Target, a response regulator from Pseudomonadota (possibly a single domain of it): MGMPSVRVMIVEDEPLIGAAMEMLVEDLGGQPLGPYMSLREGLAAAETETNIDCALLDCNLSREMSWPIADILAEKGVPFAFTSGKGAKDIEPRFAGRPVFTKPVDDSKLTQFILEHAPK

Starting design, a 93-residue minibinder: QSLLDKLDDKKRKRLAKKVAKRLLEELEEAGSLDDFTPEDIKDIYAKFKGIKDPEARKEFFNKYFKNFKGLNKEEKLKKFIEFLDAYIKALNQ

Computed backbone of the complex, before any changes:
Amino acid sequence: MGMPSVRVMIVEDEPLIGAAMEMLVEDLGGQPLGPYMSLREGLAAAETETNIDCALLDCNLSREMSWPIADILAEKGVPFAFTSGKGAKDIEPRFAGRPVFTKPVDDSKLTQFILEHAPK
Amino acid sequence: QSLLDKLDDKKRKRLAKKVAKRLLEELEEAGSLDDFTPEDIKDIYAKFKGIKDPEARKEFFNKYFKNFKGLNKEEKLKKFIEFLDAYIKALNQ
Repeated sequence: MGMPSVRVMIVEDEPLIGAAMEMLVEDLGGQPLGPYMSLREGLAAAETETNIDCALLDCNLSREMSWPIADILAEKGVPFAFTSGKGAKDIEPRFAGRPVFTKPVDDSKLTQFILEHAPK
Repeated sequence: QSLLDKLDDKKRKRLAKKVAKRLLEELEEAGSLDDFTPEDIKDIYAKFKGIKDPEARKEFFNKYFKNFKGLNKEEKLKKFIEFLDAYIKALNQ
């Protein structure tokens, strides 16, 4: 009851995957932000949300890369992980060291990432 | 395990409902929900892939989308939920 809820930003353009991530966050007791299904929506959310504990970013949003969203989150000090159909080899070098989860994404790896960033 | 694996009936229906509501909202924003045709729905189904037998595919489509244009908003939502529930269930085959 008194535990702070982890606020997880989700940027994912596939509705089924985005809704599944939303449900995972809810089932962990967290608050999903999104899912945001486009670069434009994700940019607006990254700019305006003030209390993002962590984010899950699809690399490819309908042929637009999520790099500008990642740049904003990095500037704000927000931890984030990428999800990718092709794995880490397509990630821009400036994001080296950020976690990358290859699709289809393992729910236990997502769970571990989310819980590591829950507020204390 | 994948996010879409090991979904019990309750979780699968919850997932289907979330997606159906979002898709219905997008169709309303894109124009007229009444202008949405059975061919648009077939294109959505083809993107999700699941049934390779052409006759079974035709039966599956007709089960969920026959007379779609004549349905009100709530009836359309129910059809999308039923379609997505069946589709997600098929993914676990």

The site centres on one target helix, where P15, L16, A19, A20, M21, M23 and L24 form a hydrophobic surface edged by the acidic E22, E26 and D27. Target V105, D107 and L110 lie to one side, and M37 and E41 to the other. The binder covers this area mainly with its N-terminal loop and helix 1. All structures and binding effects here are computed predictions, not lab measurements.

Each mutant is built on the incumbent, meaning the best design so far. The first is L23→M, at a helix 1 leucine that grazes target P15. The predicted effect is that binding gets neither stronger nor weaker, so the starting design stays. Methionine makes no lasting contact, which suggests a peripheral position.

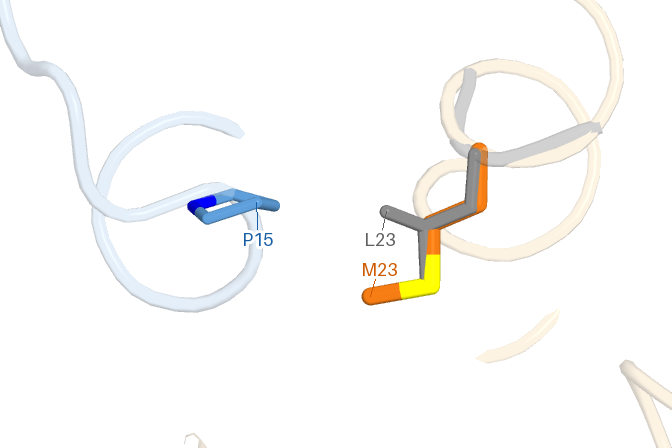
L23→M near target P15, with the old side chain gray, the new one orange and target residues blue. Dashes in these pictures mark polar contacts in a single prediction; the description keeps to bonds found in a majority of the models.

Next is Q1→E + L4→H + K18→E + L91→Y. Q1 hydrogen-bonds to target D106 and D107, L4 rests on target L16, L91 skims it, and K18 forms salt bridges with target E22 and E26. If I had to sum up the prediction, it'd be much worse. No reliable bound arrangement emerges. Placing glutamate opposite two acids is one plausible cause.

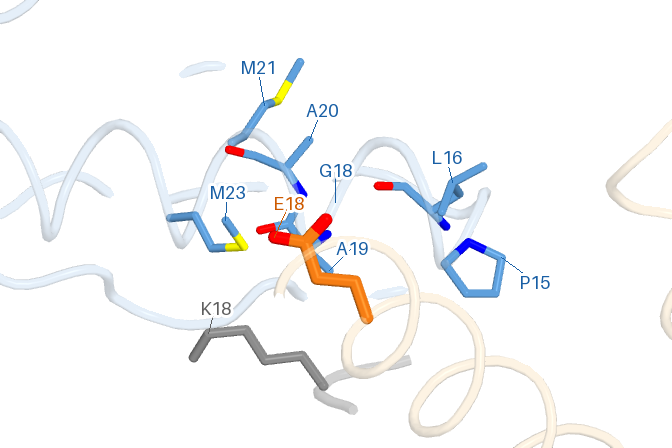
K18→E overlaid on the earlier pose, with target residues including A19, A20 and M23.

S2→I + L3→D + K11→L + L15→Y replaces two marginal residues and two interface leucines. L3 nestles among target A20, M21, L24 and L110, while L15 covers target L16, A19, A20 and M23. Predicted affinity sinks far below the incumbent's. The binder's placement becomes uncertain, perhaps because burying aspartate is costly and tyrosine needs more room.

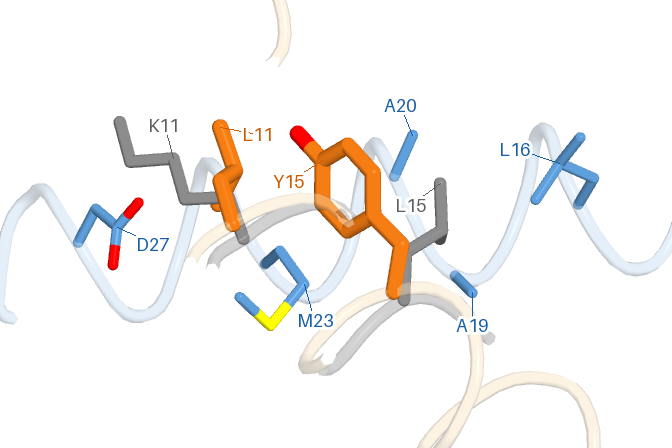
L15→Y and K11→L beside target L16, A19, A20, M23 and D27.

I44→F + Y45→F + F48→L + N62→S changes residues in helices 2 and 3, none in steady contact with the target. The expected effect is that binding gets stronger, and this becomes the incumbent. Of the four, only L48 now reaches the target, at P15. A flexible leucine may fit that ring better, though the other mutations could help through the binder's own packing.

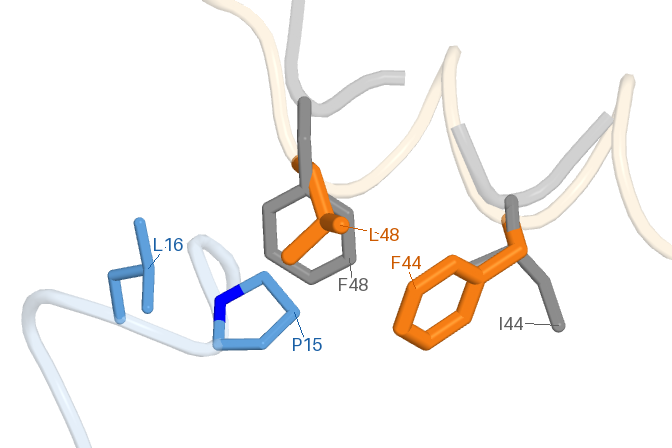
F48→L and I44→F near target P15 and L16, with the old binder overlaid on the new pose.

In R14→N + V19→E + R22→W + K49→R, the original R14 pairs with target E26 and D27, R22 with target E41, and K49 with target E14. V19 lies against target P15 and L16. In short, the prediction is much worse. No dependable pose results, plausibly because two bridging arginines disappear as a charge lands on a nonpolar patch.

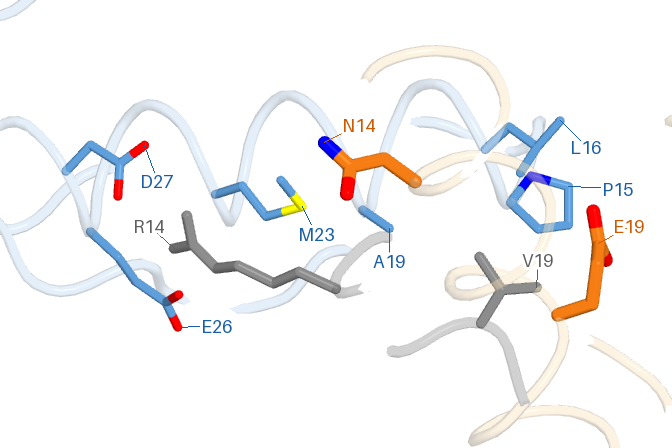
R14→N and V19→E overlaid on the earlier pose, with target P15, L16, M23, E26 and D27.

S32→V alters a loop serine with no regular target contact. Modelled affinity rises above the incumbent's, so V32 is carried forward with the previous four mutations. Valine makes no steady contact either, so its contacts don't explain the gain.

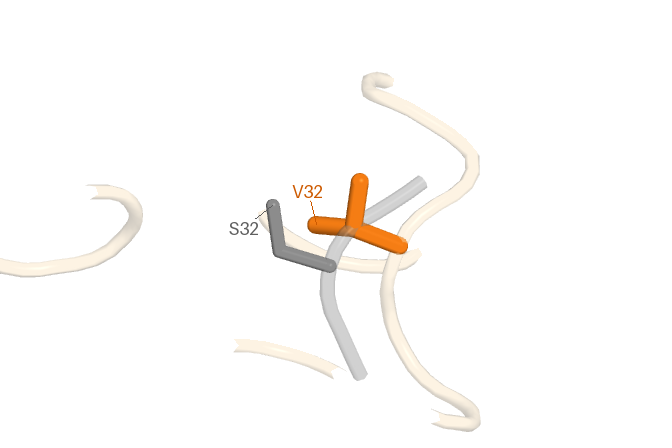
S32→V, with no target residue near enough to show.

Q1→N + R14→L + K18→V + R22→L changes the residue whose backbone bonds to target D107, plus all three helix 1 residues that bridge to target acids. The computed effect is that binding gets much weaker. There is no trustworthy pose to inspect, but aliphatic side chains presumably leave those acids without partners.

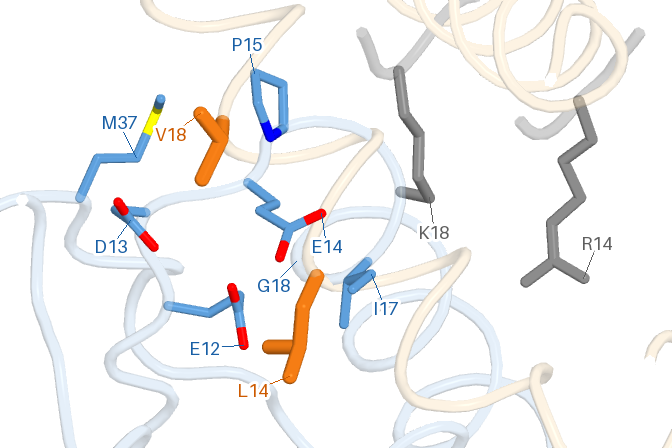
R14→L and K18→V overlaid on the earlier pose, with target residues including E14, P15 and M37.

L4→M + K18→Y + F44→H + K49→Q spans the interface. L4 meets target L16, K18 bridges target E22 and E26, F44 by now leans on target P15, and K49 touches target E14. My summary of the prediction is far worse. The complex is poorly defined, with the loss of K18's charge among several suspects.

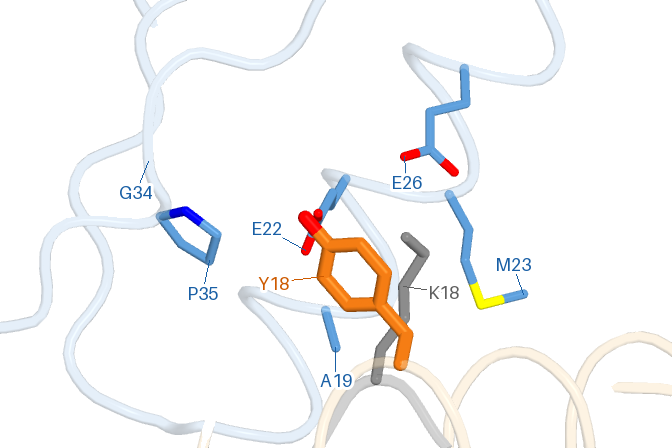
K18→Y overlaid on the earlier pose, near target A19, E22, M23 and E26.

L3→A + L15→V + R22→A + E26→K shortens both leucines around target A20 and the arginine that reaches target P35, M37 and E41. The binder's own E26 only brushes target M37. Computed affinity falls far below the incumbent's. A3 scarcely reaches the target, V15 keeps only target M23, and A22 and K26 hold nothing. Binder K11 picks up target M23, apparently too little to replace so much packing.

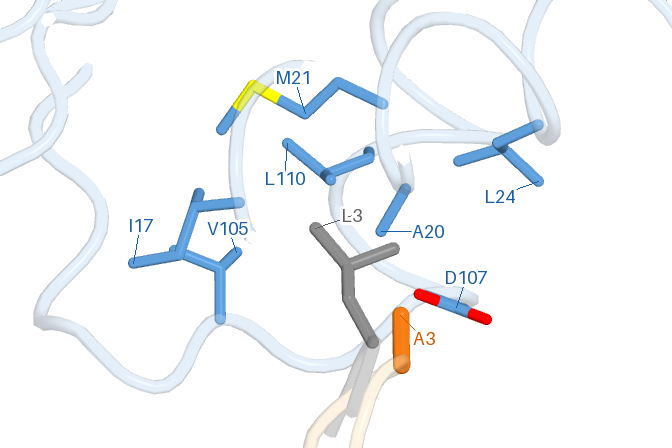
L3→A among target A20, M21, L24, V105, D107 and L110.

With Q1→Y + K18→E + E26→T + I88→M, the contacts in play are Q1's backbone bond, K18's salt bridges, binder E26's light touch on target M37, and helix 4's I88 against target L16. The predicted effect is much weaker binding. M88 keeps its contact, but Y1 loses the bond and E18 disengages. Binder R14 also loses target E26, while binder L3 and V19 shed some packing. Repulsion at position 18 may be shifting the helix.

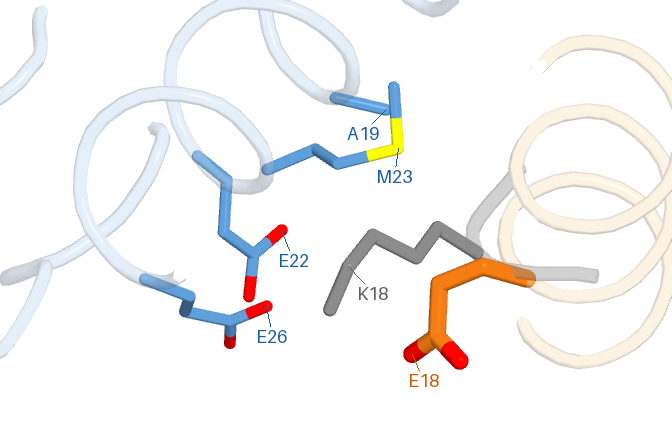
K18→E opposite target A19, E22, M23 and E26.

K47→N replaces a helix 2 lysine lying against target P15. In a word, the prediction is worse. N47 keeps that contact, adds target E14 and hydrogen-bonds to the backbone of target D13, while binder K49 loses target E14. Giving up positive charge beside two acids may cost more than the new bond earns.

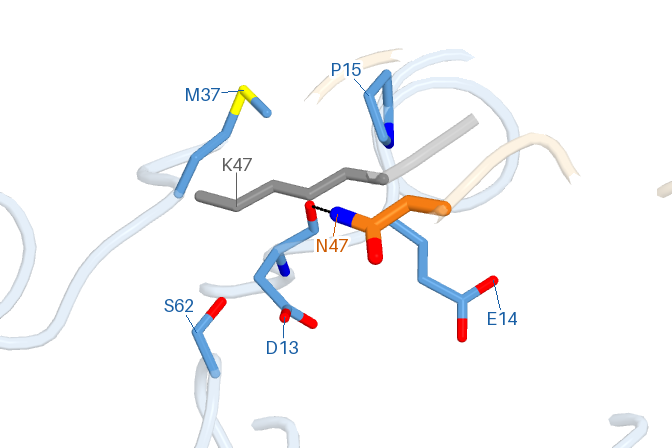
K47→N with target D13, E14, P15, M37 and S62.

Q1→R + R14→H + K47→T + K49→Y alters Q1 at target D107, R14 at target M23, E26 and D27, and the lysines at target P15 and E14. Expected affinity drops far below the incumbent's. R1 gains a salt bridge to target D107, and binder K11 gains one to target D27. However, H14 retains only target M23, T47 shifts to target E14, and Y49 loses contact. The new charge pairs seem unable to offset those losses.

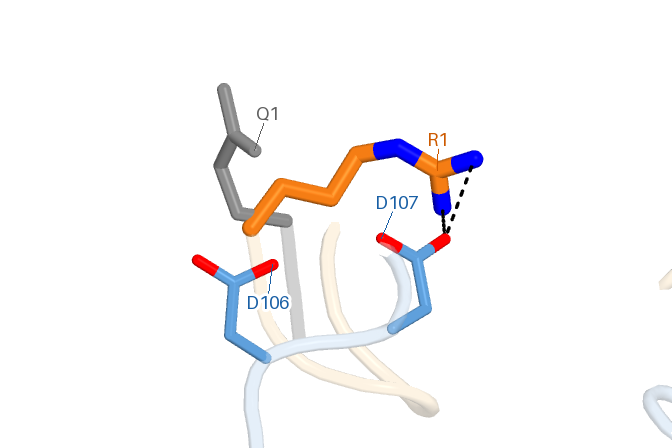
Q1→R beside target D106 and D107.

Q1→Y + S2→Y + L15→F + K18→I changes the terminus lying along target P104 to D107, the leucine over target A19 and A20, and the lysine at target E22 and E26. The modelled effect is that binding gets far weaker. No clear pose is found. Crowding by phenylalanine and the missing lysine charge could both contribute.

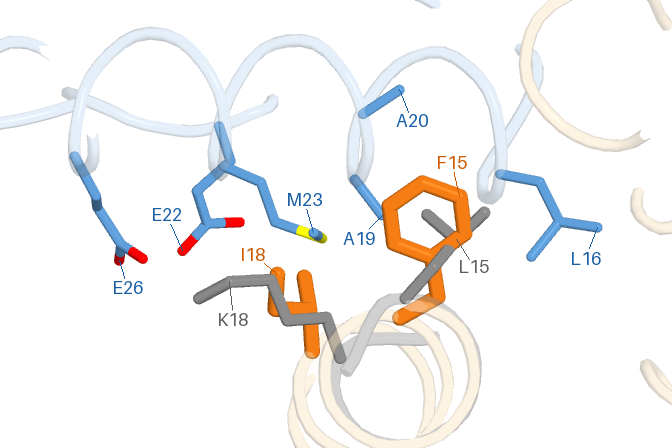
L15→F and K18→I with target L16, A19, A20, E22, M23 and E26.

F44→M swaps out the helix 2 aromatic ring resting on target P15. My one-word reading of the prediction is worse. Methionine still touches the proline, but binder K49 slips off target E14. Aromatic faces pack well against proline, and the rigid ring may also help position this part of the binder.

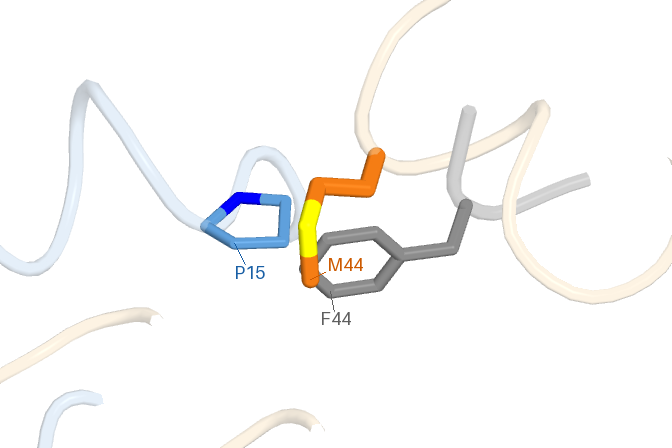
F44→M at target P15, with the old binder overlaid on the new pose.

L4→V trims the loop leucine that sits on target L16. Predicted affinity stays about level with the incumbent's, and L4 is retained. Valine preserves the contact, although binder L3 loses target L24. A smaller hydrophobic residue appears sufficient here.

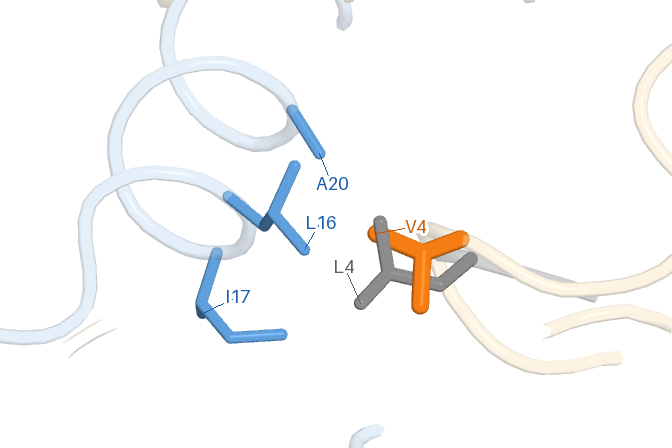
L4→V next to target L16, I17 and A20.

K18→Y, now alone, replaces the lysine that lies across target M23 and pairs with target E22 and E26. The expected effect is that binding gets much weaker. Tyrosine hydrogen-bonds to target E22, but both salt bridges go. Binder Q1, L3 and V19 also lose target D107, L24 and P15, respectively. I infer that the positive charge helps seat the whole interface, consistent with the poor predictions for every mutant that changes K18.

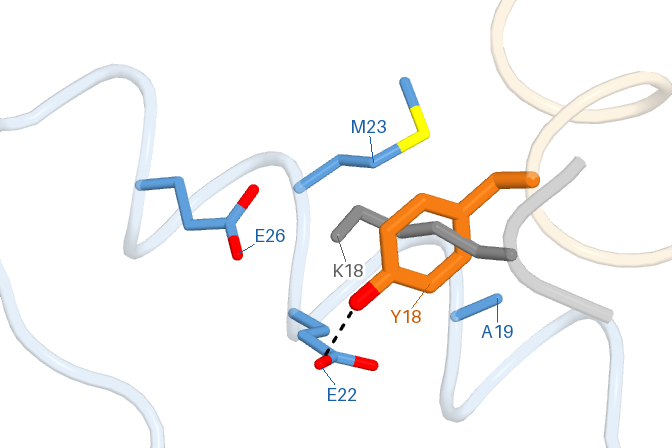
K18→Y facing target A19, E22, M23 and E26.

In K11→R + R22→K + F44→S + L48→I, K11 starts out grazing target M23, R22 spans target P35, M37 and E41, and F44 and L48 cover target P15. Put in a word, the computed result is worse. R11 gains a bridge to target D27 and I48 keeps its contacts, but K22 holds only target M37, and S44 and binder K47 draw away from target P15. Arginine's reach and the cover over the proline may both be missed.

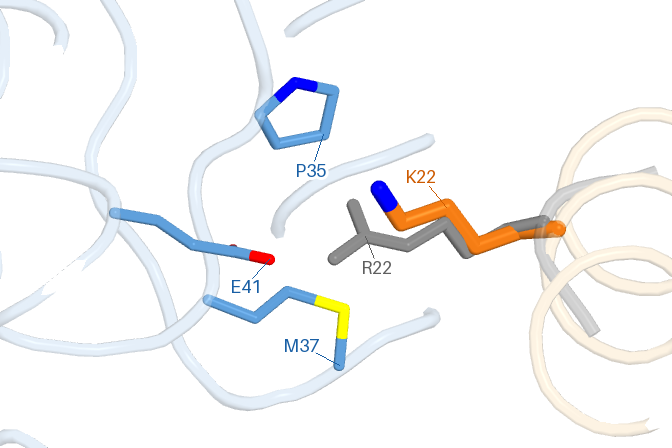
R22→K near target P35, M37 and E41.

L4→F + D35→L + F44→V + I88→K involves L4 and I88 on target L16, F44 on target P15, and a loop aspartate with no steady contact. Modelled affinity sinks far below the incumbent's. The pose is too uncertain to read, though a lysine against target L16 would be a poor chemical match.

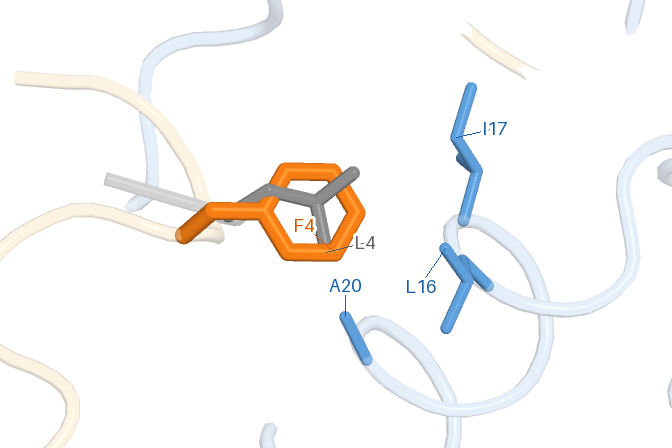
L4→F beside target L16, I17 and A20.

R22→E + E26→K + D35→E + L48→F reverses two binder charges near target M37, including the partner of target E41. It also changes the noncontacting D35, and L48, which covers target P15 and L16. The predicted effect is weaker binding. K26 takes over the salt bridge, while E22 keeps target M37 but loses the hydrogen bond to target P35's backbone. F48 keeps both contacts and binder Y87 gains target L16, but binder K49 loses target E14. Relocating the positive charge may compensate only partly.

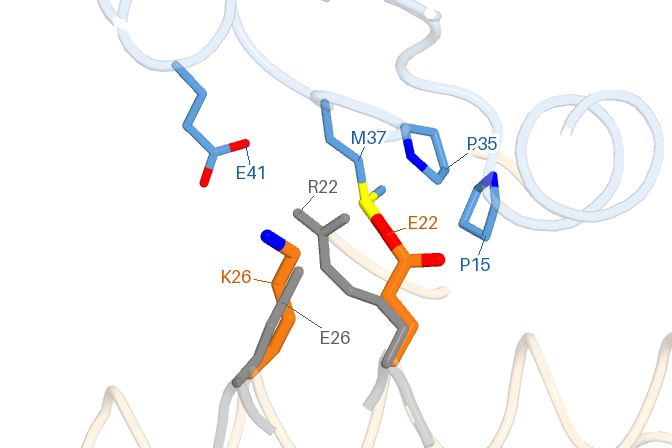
Binder R22→E and E26→K with target P15, P35, M37 and E41.

The best design overall carries S32→V + I44→F + Y45→F + F48→L + N62→S. It is predicted to bind far better than the start, with a confidently modelled interface.

Final sequence: QSLLDKLDDKKRKRLAKKVAKRLLEELEEAGVLDDFTPEDIKDFFAKLKGIKDPEARKEFFSKYFKNFKGLNKEEKLKKFIEFLDAYIKALNQ

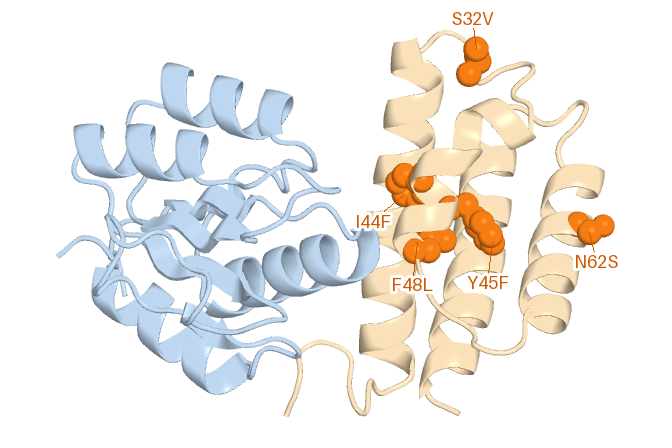
The final complex, with the target pale blue, the binder pale orange and side chains that differ from the start as orange spheres.

For this target, the predictions favor a hydrophobic centre bordered by positive charge. On the binder, that means leucines at 3 and 15 around target A20, and nonpolar residues at 4, 19 and 88 against target L16, with valine tolerated at 4. Binder F44, K47 and L48 cover target P15, while the backbones of binder residues 1 and 3 bond to target D107 and V105. Along the edge, binder R14, K18 and R22 meet target E22, E26, D27 and E41.

Single mutations support binder K18 most strongly, then F44, K47 and the unexplained V32. The other preferences rest on contacts and combined mutants. The predictions argue against neutralizing or reversing the basic edge, putting charges into the hydrophobic centre, or resizing the leucines at 3 and 15, even when a mutant picks up a new contact along the way.